Interviewer: The target is an acyl carrier protein family protein from Thermodesulfobacteriota: MTSDELKNIILEIIRDIAPEADLSELDPDTRFRDQFEFSSVDFLNFSIKLQERLGIRIPETECPLLASLSGCLSYLGPKYRQKEV

The starting antibody Fv, numbered sequentially along each chain, is: VH: QVQLQQSGPRLVRPSQTLSLTCAISGDSVSNGLVLWSWIRQSPSRGLEWLGRTLLLGAIYNDYAVSVKSRITVNPDTSRNQFTLQLNSVTPEDTALYYCARAAHLGPSIHTWAFNYWGQGTLVTVSS VL: QSALTQPASVSGSPGQSITISCTGTSSDVSSKSYINWYQQHPDKAPKVLLYENSKRASGVSSRFSGSKSGNTASLTISGLQAEDQADYHCSSYVRSLGDVFGGGTKLTVL

The two are predicted to dock like this:
Amino acid sequence: MTSDELKNIILEIIRDIAPEADLSELDPDTRFRDQFEFSSVDFLNFSIKLQERLGIRIPETECPLLASLSGCLSYLGPKYRQKEV
Amino acid sequence: QVQLQQSGPRLVRPSQTLSLTCAISGDSVSNGLVLWSWIRQSPSRGLEWLGRTLLLGAIYNDYAVSVKSRITVNPDTSRNQFTLQLNSVTPEDTALYYCARAAHLGPSIHTWAFNYWGQGTLVTVSS
Amino acid sequence: QSALTQPASVSGSPGQSITISCTGTSSDVSSKSYINWYQQHPDKAPKVLLYENSKRASGVSSRFSGSKSGNTASLTISGLQAEDQADYHCSSYVRSLGDVFGGGTKLTVL
């Protein structure tokens, strides 16, 4: 899976959870909740959907690393590659 | 079976801080799939959600706009409980206070149900 | 003002069916929103009856049913029994507001 494909999956999940969010100006290094309305409920649902969609488990202690787009890509890239091997 | 047991004072003077504790058995306050919540009930306002805490590697809290400036909800993993602090209370804060656990009971992530509740604590704010 | 409006009271006789409405009164509660229903007996905490508009929580009698049309949800209790006398609350999760409750409906069984 390419970095662009992973990015698209992440953005699709965010659109499902928070359809009013404007993702056209998303800053990849800023937390989602600092750019648009994204509550603790939204973040929990995001982590659930992300694990489901990618077929992986994310330990709860590592979930805070998923708070931004760049955080998601940095965390998930190695994880997805390990699963493929 | 999940049980929520509340404790805290029933009388608080105006301008003081209201503090309540909710002890959890049969689940963990660090359960990252559920929301630990405070809800109050009064004749004039009915049921009113106040806030919640979520432990998901870190502590995440959300509060109702009406109390956001005065409320804190804190989890305590060592005692398996969570607390409510409501500062600068007035007689309008007199209510029956509940703690509750919210979860997804079905497949939709767009809804939450309060499927376990504490027994309730009637808090009176008066001089 | 609550984003969810319920009638203050309804009444019925044993064996009858009654319906309690819950209507969204703001743009935040719509035809796409999910409604939960709670039963509350005097001096007791609320208990979840229905979730996702119509699904019964574990242990809830099939006499309790729910539906939603547009921005109005309905709780129907068939075969009304004395122990059904209670307060009934609808609620919805609204991303911009948190959890919102209706004003509650007192059901009297005559």

Designer: Every structure and binding outcome here comes from computational prediction, not measurement.

Interviewer: Take VH Gly32Phe/Ile109Leu. The glycine's backbone hydrogen-bonds to target Glu60, and the isoleucine touches target Ile17, Asn45 and Lys49. What happens?

Designer: Predicted stability is about the same, so the start remains our template. Phenylalanine trades the hydrogen bond for packing, while leucine contacts target Asn45 and Ile48. These exchanges may balance.

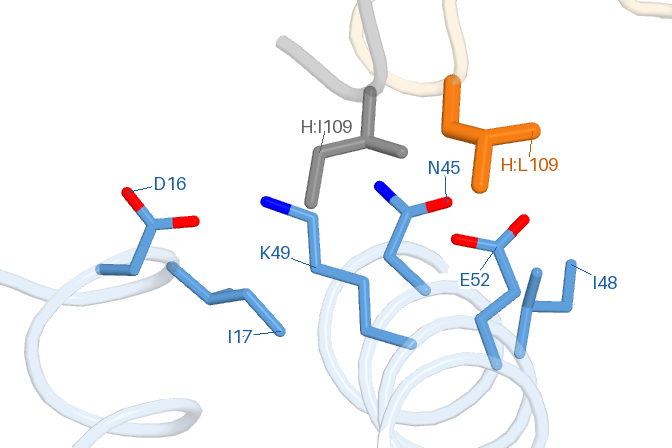
VH Ile109Leu near target Ile17, Asn45, Ile48 and Lys49, with the old side chain gray, the new orange and the target blue. In every panel, a dashed line is a polar contact in that particular model; a bond that most other predictions lack is treated as absent in the text.

Interviewer: VL Tyr93 hydrogen-bonds to target Ser39 and rests against Val41. What about Tyr93Gly?

Designer: The prediction is essentially unchanged. Glycine makes no lasting contact, suggesting that tyrosine adds little net benefit.

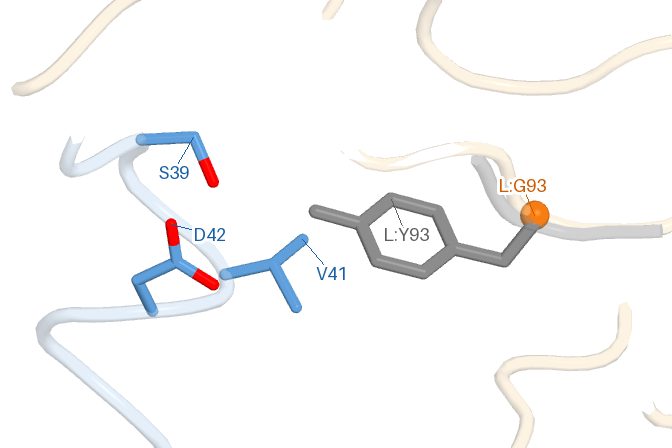
VL Tyr93Gly beside target Ser39, Val41 and Asp42.

Interviewer: And VH Trp112Tyr/VL Tyr93Leu? The tryptophan covers target Val41 and Leu44.

Designer: The pair is predicted to stabilize the complex greatly and becomes the template. VH Tyr112 keeps that packing and adds a hydrogen bond to target Asn45, while VL Leu93 touches target Val41. Either substitution could be responsible.

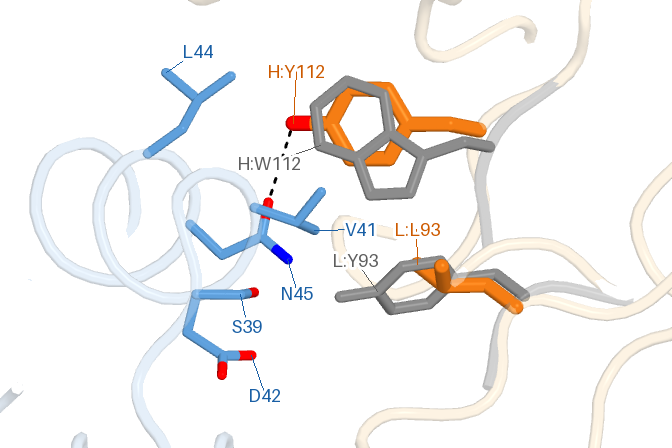
VH Trp112Tyr/VL Tyr93Leu around target Val41, Leu44 and Asn45.

Interviewer: Suppose VH Tyr112Trp alone reverts the residue bonded to target Asn45.

Designer: That is predicted to destabilize the complex. Tryptophan retains the packing without the hydrogen bond, so that bond probably helps in this background.

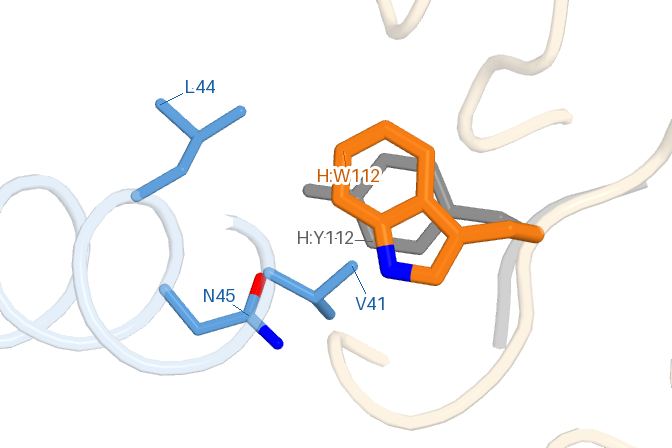
VH Tyr112Trp against target Val41, Leu44 and Asn45.

Interviewer: How about VH Gly32Asp/Ile109Met? The glycine bonds to target Glu60, and the isoleucine now contacts target Asn45 and Lys49.

Designer: Destabilization is predicted. Aspartate puts a negative charge near target Glu60, and methionine holds no steady contact. Repulsion, lost packing or both could explain it.

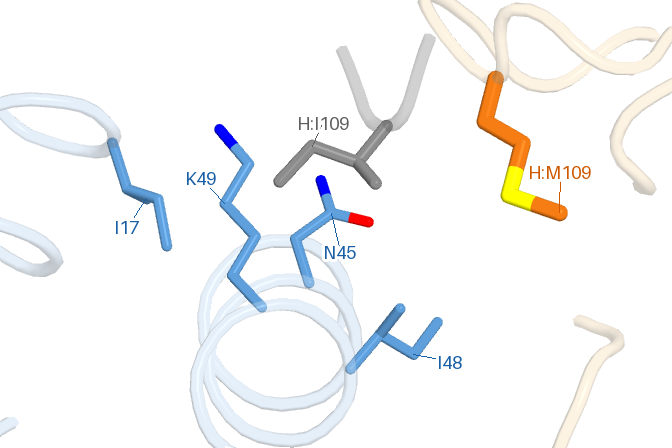
VH Ile109Met near target Asn45, Ile48 and Lys49.

Interviewer: VH His104, in CDR-H3, only grazes target Asn45 and Ile48. What does His104Arg do?

Designer: It is predicted to stabilize the complex and joins the template. Arginine merely brushes target Ile48, so the contacts do not explain the gain.

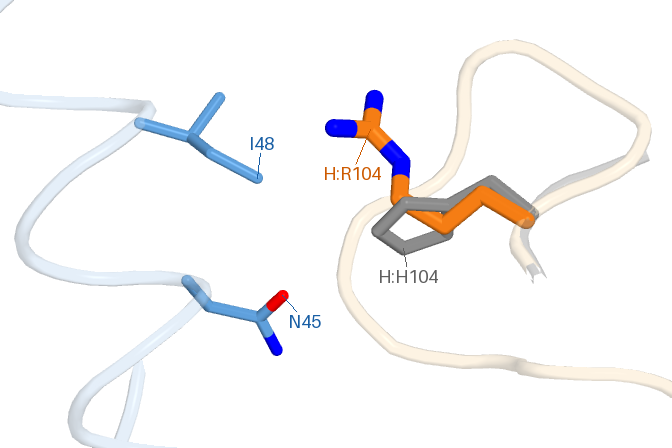
VH His104Arg beside target Asn45 and Ile48.

Interviewer: Consider VH Ser30Gly/Tyr112Ser. The serine skims target Glu60, while the tyrosine engages target Val41, Leu44 and Asn45.

Designer: This design is predicted to destabilize the complex. VH Gly30 stays peripheral, and VH Ser112 loses the ring's contacts. Serine is probably too short, though added flexibility from glycine could also matter.

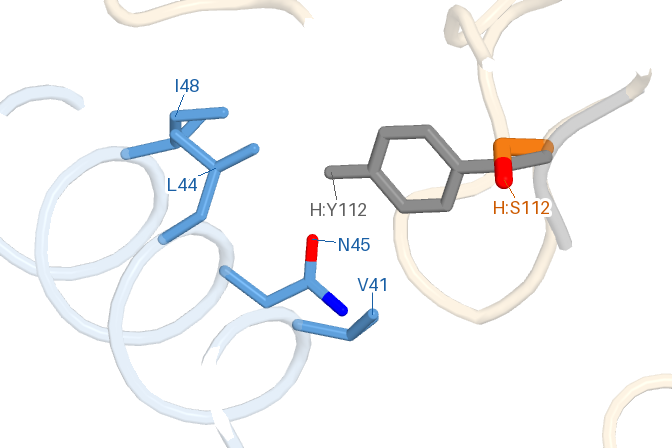
VH Tyr112Ser facing target Val41, Leu44 and Asn45.

Interviewer: In CDR-H2, VH Leu56 lies against target Phe43, Leu44, Glu60 and Cys63. What follows from Leu56Asp?

Designer: A large predicted destabilization. Aspartate touches only target Pro64, and VH Gly57 loses its backbone hydrogen bond to target Glu60. A carboxylate likely suits neither the nonpolar patch nor the nearby acid.

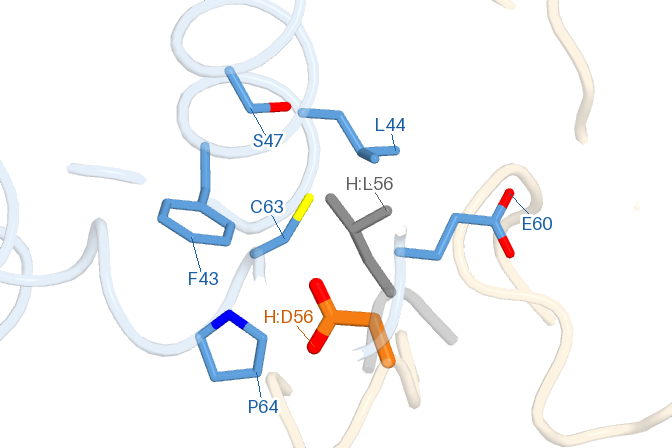
VH Leu56Asp among target Phe43, Leu44, Glu60, Cys63 and Pro64.

Interviewer: What of VH Arg104Met, where arginine brushes target Ile48?

Designer: Predicted stability holds level, and the template keeps arginine. Methionine makes similarly marginal contact, while VH Ile109 loses its backbone hydrogen bond to target Asn45. Positive charge seems unnecessary here.

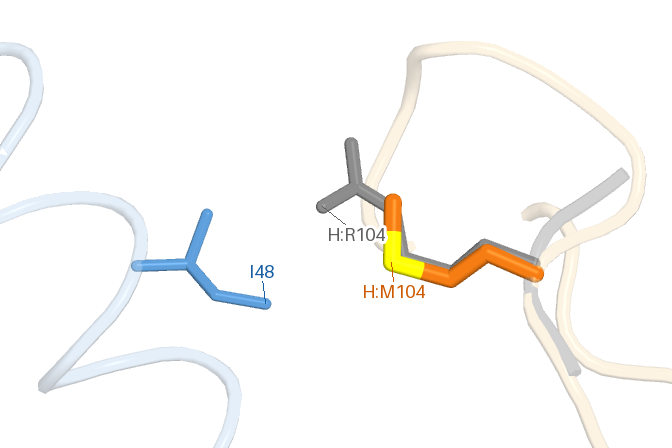
VH Arg104Met near target Ile48.

Interviewer: VH Leu54, in CDR-H2, sits against target Ser40 and Leu44. How does Leu54Tyr fare?

Designer: It is predicted to destabilize the complex severely. Tyrosine hydrogen-bonds to both residues' backbones, but VH Leu56 loses target Phe43 and Leu44, and VL Leu93 loses target Val41. The larger ring may disrupt packing worth more than its new bonds.

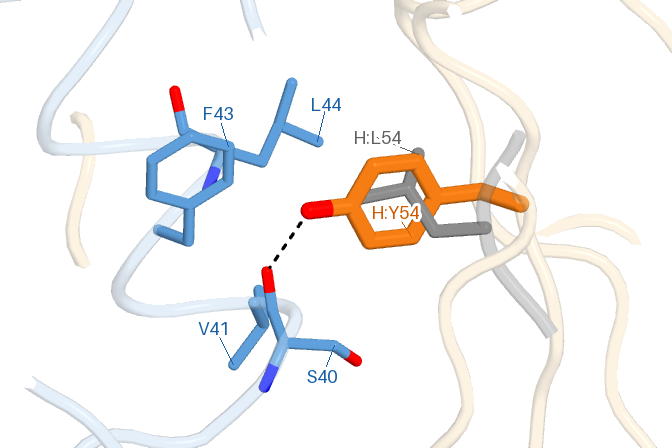
VH Leu54Tyr beside target Ser40, Phe43 and Leu44.

Interviewer: And VH Leu35Met/VL Arg95Asn? The leucine touches target Val41, and the arginine forms salt bridges with target Glu20 and Asp42.

Designer: Together they are predicted to destabilize the complex. Methionine preserves the leucine's contact, whereas asparagine offers just a hydrogen bond to target Asp42. Lost charge pairing is a plausible cause, but it isn't isolated.

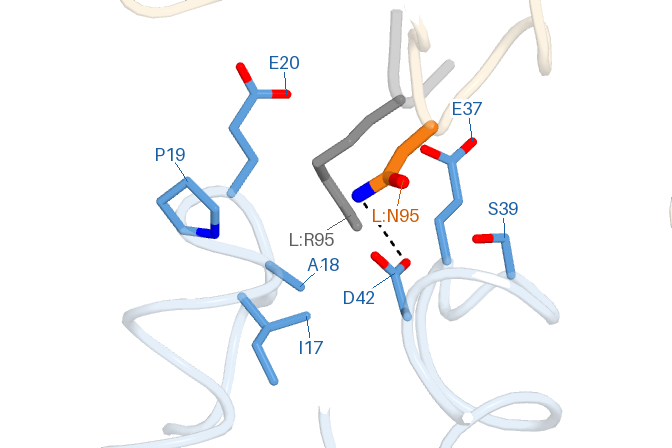
VL Arg95Asn near target Glu20, Glu37 and Asp42.

Interviewer: With VH Arg104 in the template, what does VH Tyr112Trp do? The tyrosine still contacts target Val41, Leu44 and Asn45.

Designer: Here it is predicted to stabilize the complex, and it carries forward. Tryptophan now keeps both the packing and the hydrogen bond to target Asn45, and VH Arg104 settles against target Ile48, although VH Ile109 loses its backbone bond. The same substitution is unfavorable alongside VH His104, so the neighboring residue may influence how the ring sits.

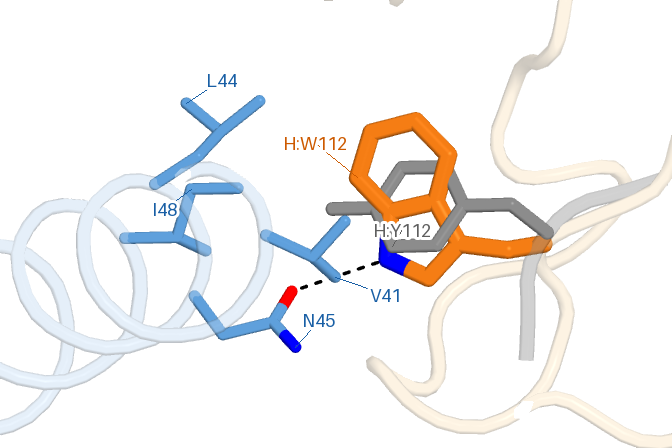
VH Tyr112Trp with target Val41, Leu44, Asn45 and Ile48.

Interviewer: VH Ala102Leu/Asn115Asp changes CDR-H3 residues with no steady target contact. What is the result?

Designer: Stabilization is predicted, and both enter the template. Leucine only grazes target Val41, and aspartate still makes no steady contact. Elsewhere, VH Leu35 gains packing against target Ser40. An indirect effect on loop shape is possible, but neither substitution can take sole credit.

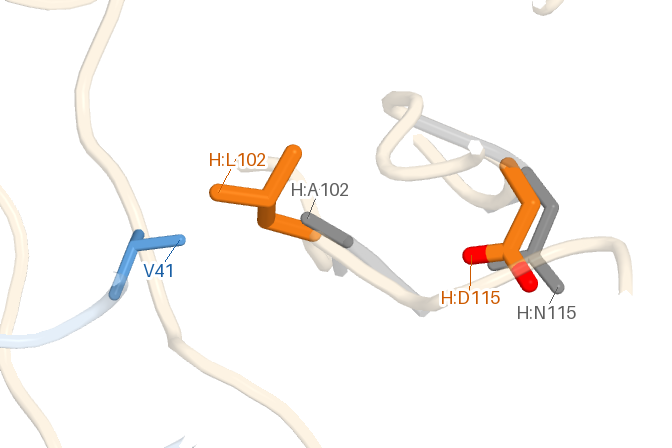
VH Ala102Leu/Asn115Asp with target Val41.

Interviewer: What about VH Gly32Tyr, at the CDR-H1 backbone bond to target Glu60?

Designer: It is predicted to be neutral, so glycine stays. Like phenylalanine, tyrosine replaces the bond with packing, apparently an even trade.

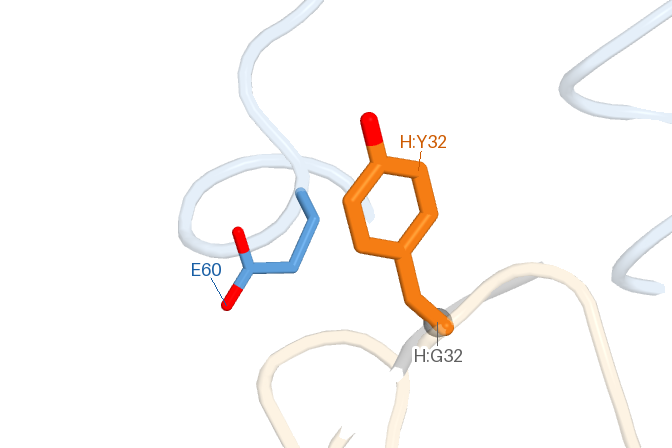
VH Gly32Tyr beside target Glu60.

Interviewer: In VH Leu35Lys/Asn61Asp, the leucine contacts target Ser40 and Val41, and the asparagine's backbone bonds to target Arg33. How does that compare?

Designer: Strong destabilization is predicted. Lysine bonds to target Ser40 and touches Leu44, but VH Arg52 and VH Leu54 lose their packing. Aspartate scarcely reaches target Arg33. Burying lysine's charge may be costly, though either substitution could contribute.

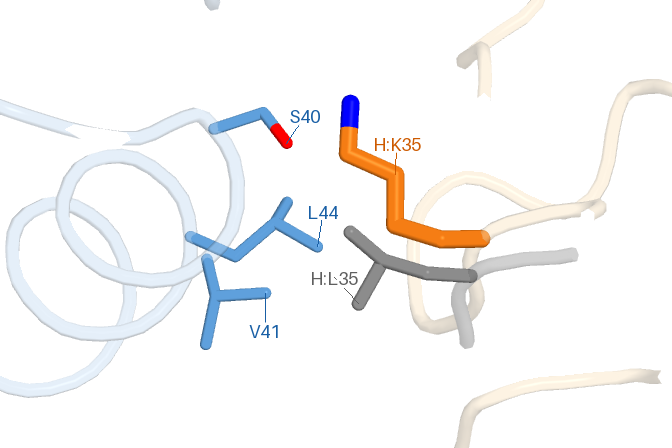
VH Leu35Lys near target Ser40, Val41 and Leu44.

Interviewer: And VH Leu54Ile/VL Arg95Ile? The leucine meets target Ser40 and Leu44, and the arginine pairs with target Glu20 and Asp42.

Designer: That combination is predicted to destabilize the complex greatly. VH Ile54 hardly reaches the leucine's partners, while VL Ile95 touches target Val41 and Asp42 without salt bridges. Altered branching and lost charge may both matter.

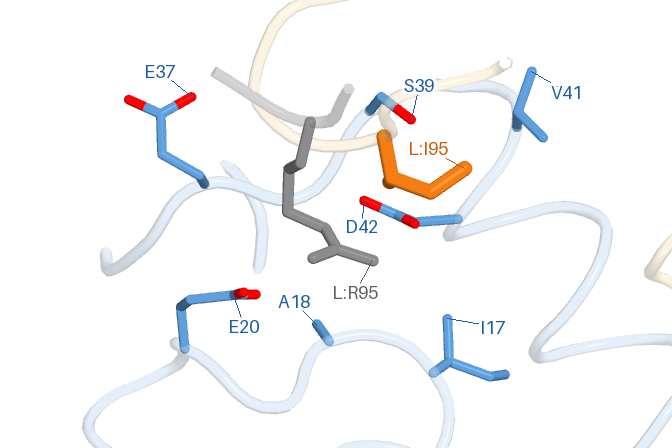
VL Arg95Ile among target Glu20, Val41 and Asp42.

Interviewer: Which design ranks highest overall?

Designer: The one carrying VH Ala102Leu/His104Arg/Asn115Asp and VL Tyr93Leu, with VH Trp112 as at the start. Its complex is predicted to be far more stable than the starting one: VH: QVQLQQSGPRLVRPSQTLSLTCAISGDSVSNGLVLWSWIRQSPSRGLEWLGRTLLLGAIYNDYAVSVKSRITVNPDTSRNQFTLQLNSVTPEDTALYYCARLARLGPSIHTWAFDYWGQGTLVTVSS VL: QSALTQPASVSGSPGQSITISCTGTSSDVSSKSYINWYQQHPDKAPKVLLYENSKRASGVSSRFSGSKSGNTASLTISGLQAEDQADYHCSSLVRSLGDVFGGGTKLTVL

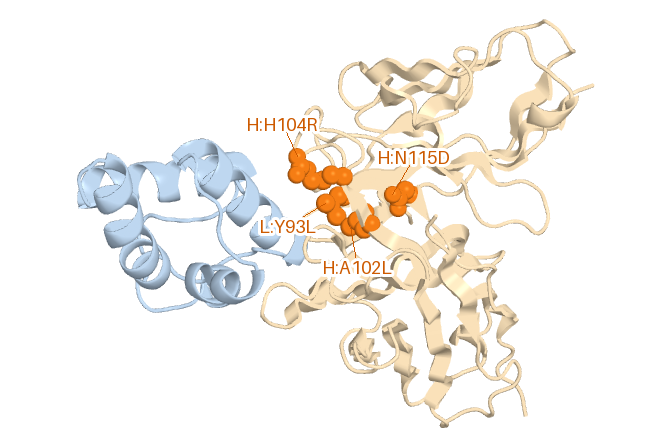
The whole complex, with the target pale blue, the binder pale orange and side chains differing from the start as orange spheres.

Interviewer: What does this target want from a binder?

Designer: The predictions favor nonpolar cover for the target helix bearing Val41, Phe43 and Leu44: leucines at VH 35, 54 and 56, and an aromatic at VH 112 that also hydrogen-bonds to target Asn45. The better ring depends on its CDR-H3 neighbors. VH Ile109 and VL Leu93 extend the packing.

Around that patch, they favor complementary charge, with VL Arg95 facing target Glu20 and Asp42. VH Asp62 also pairs with target Arg33, though no substitution tests it. VH 32 tolerates aromatics, and VH 104 accepts arginine or methionine.

The predictions argue against charge in the nonpolar patch and tyrosine at VH 54. Paired substitutions also suggest avoiding an acid beside target Glu60, a small residue at VH 112 and a neutral one at VL 95.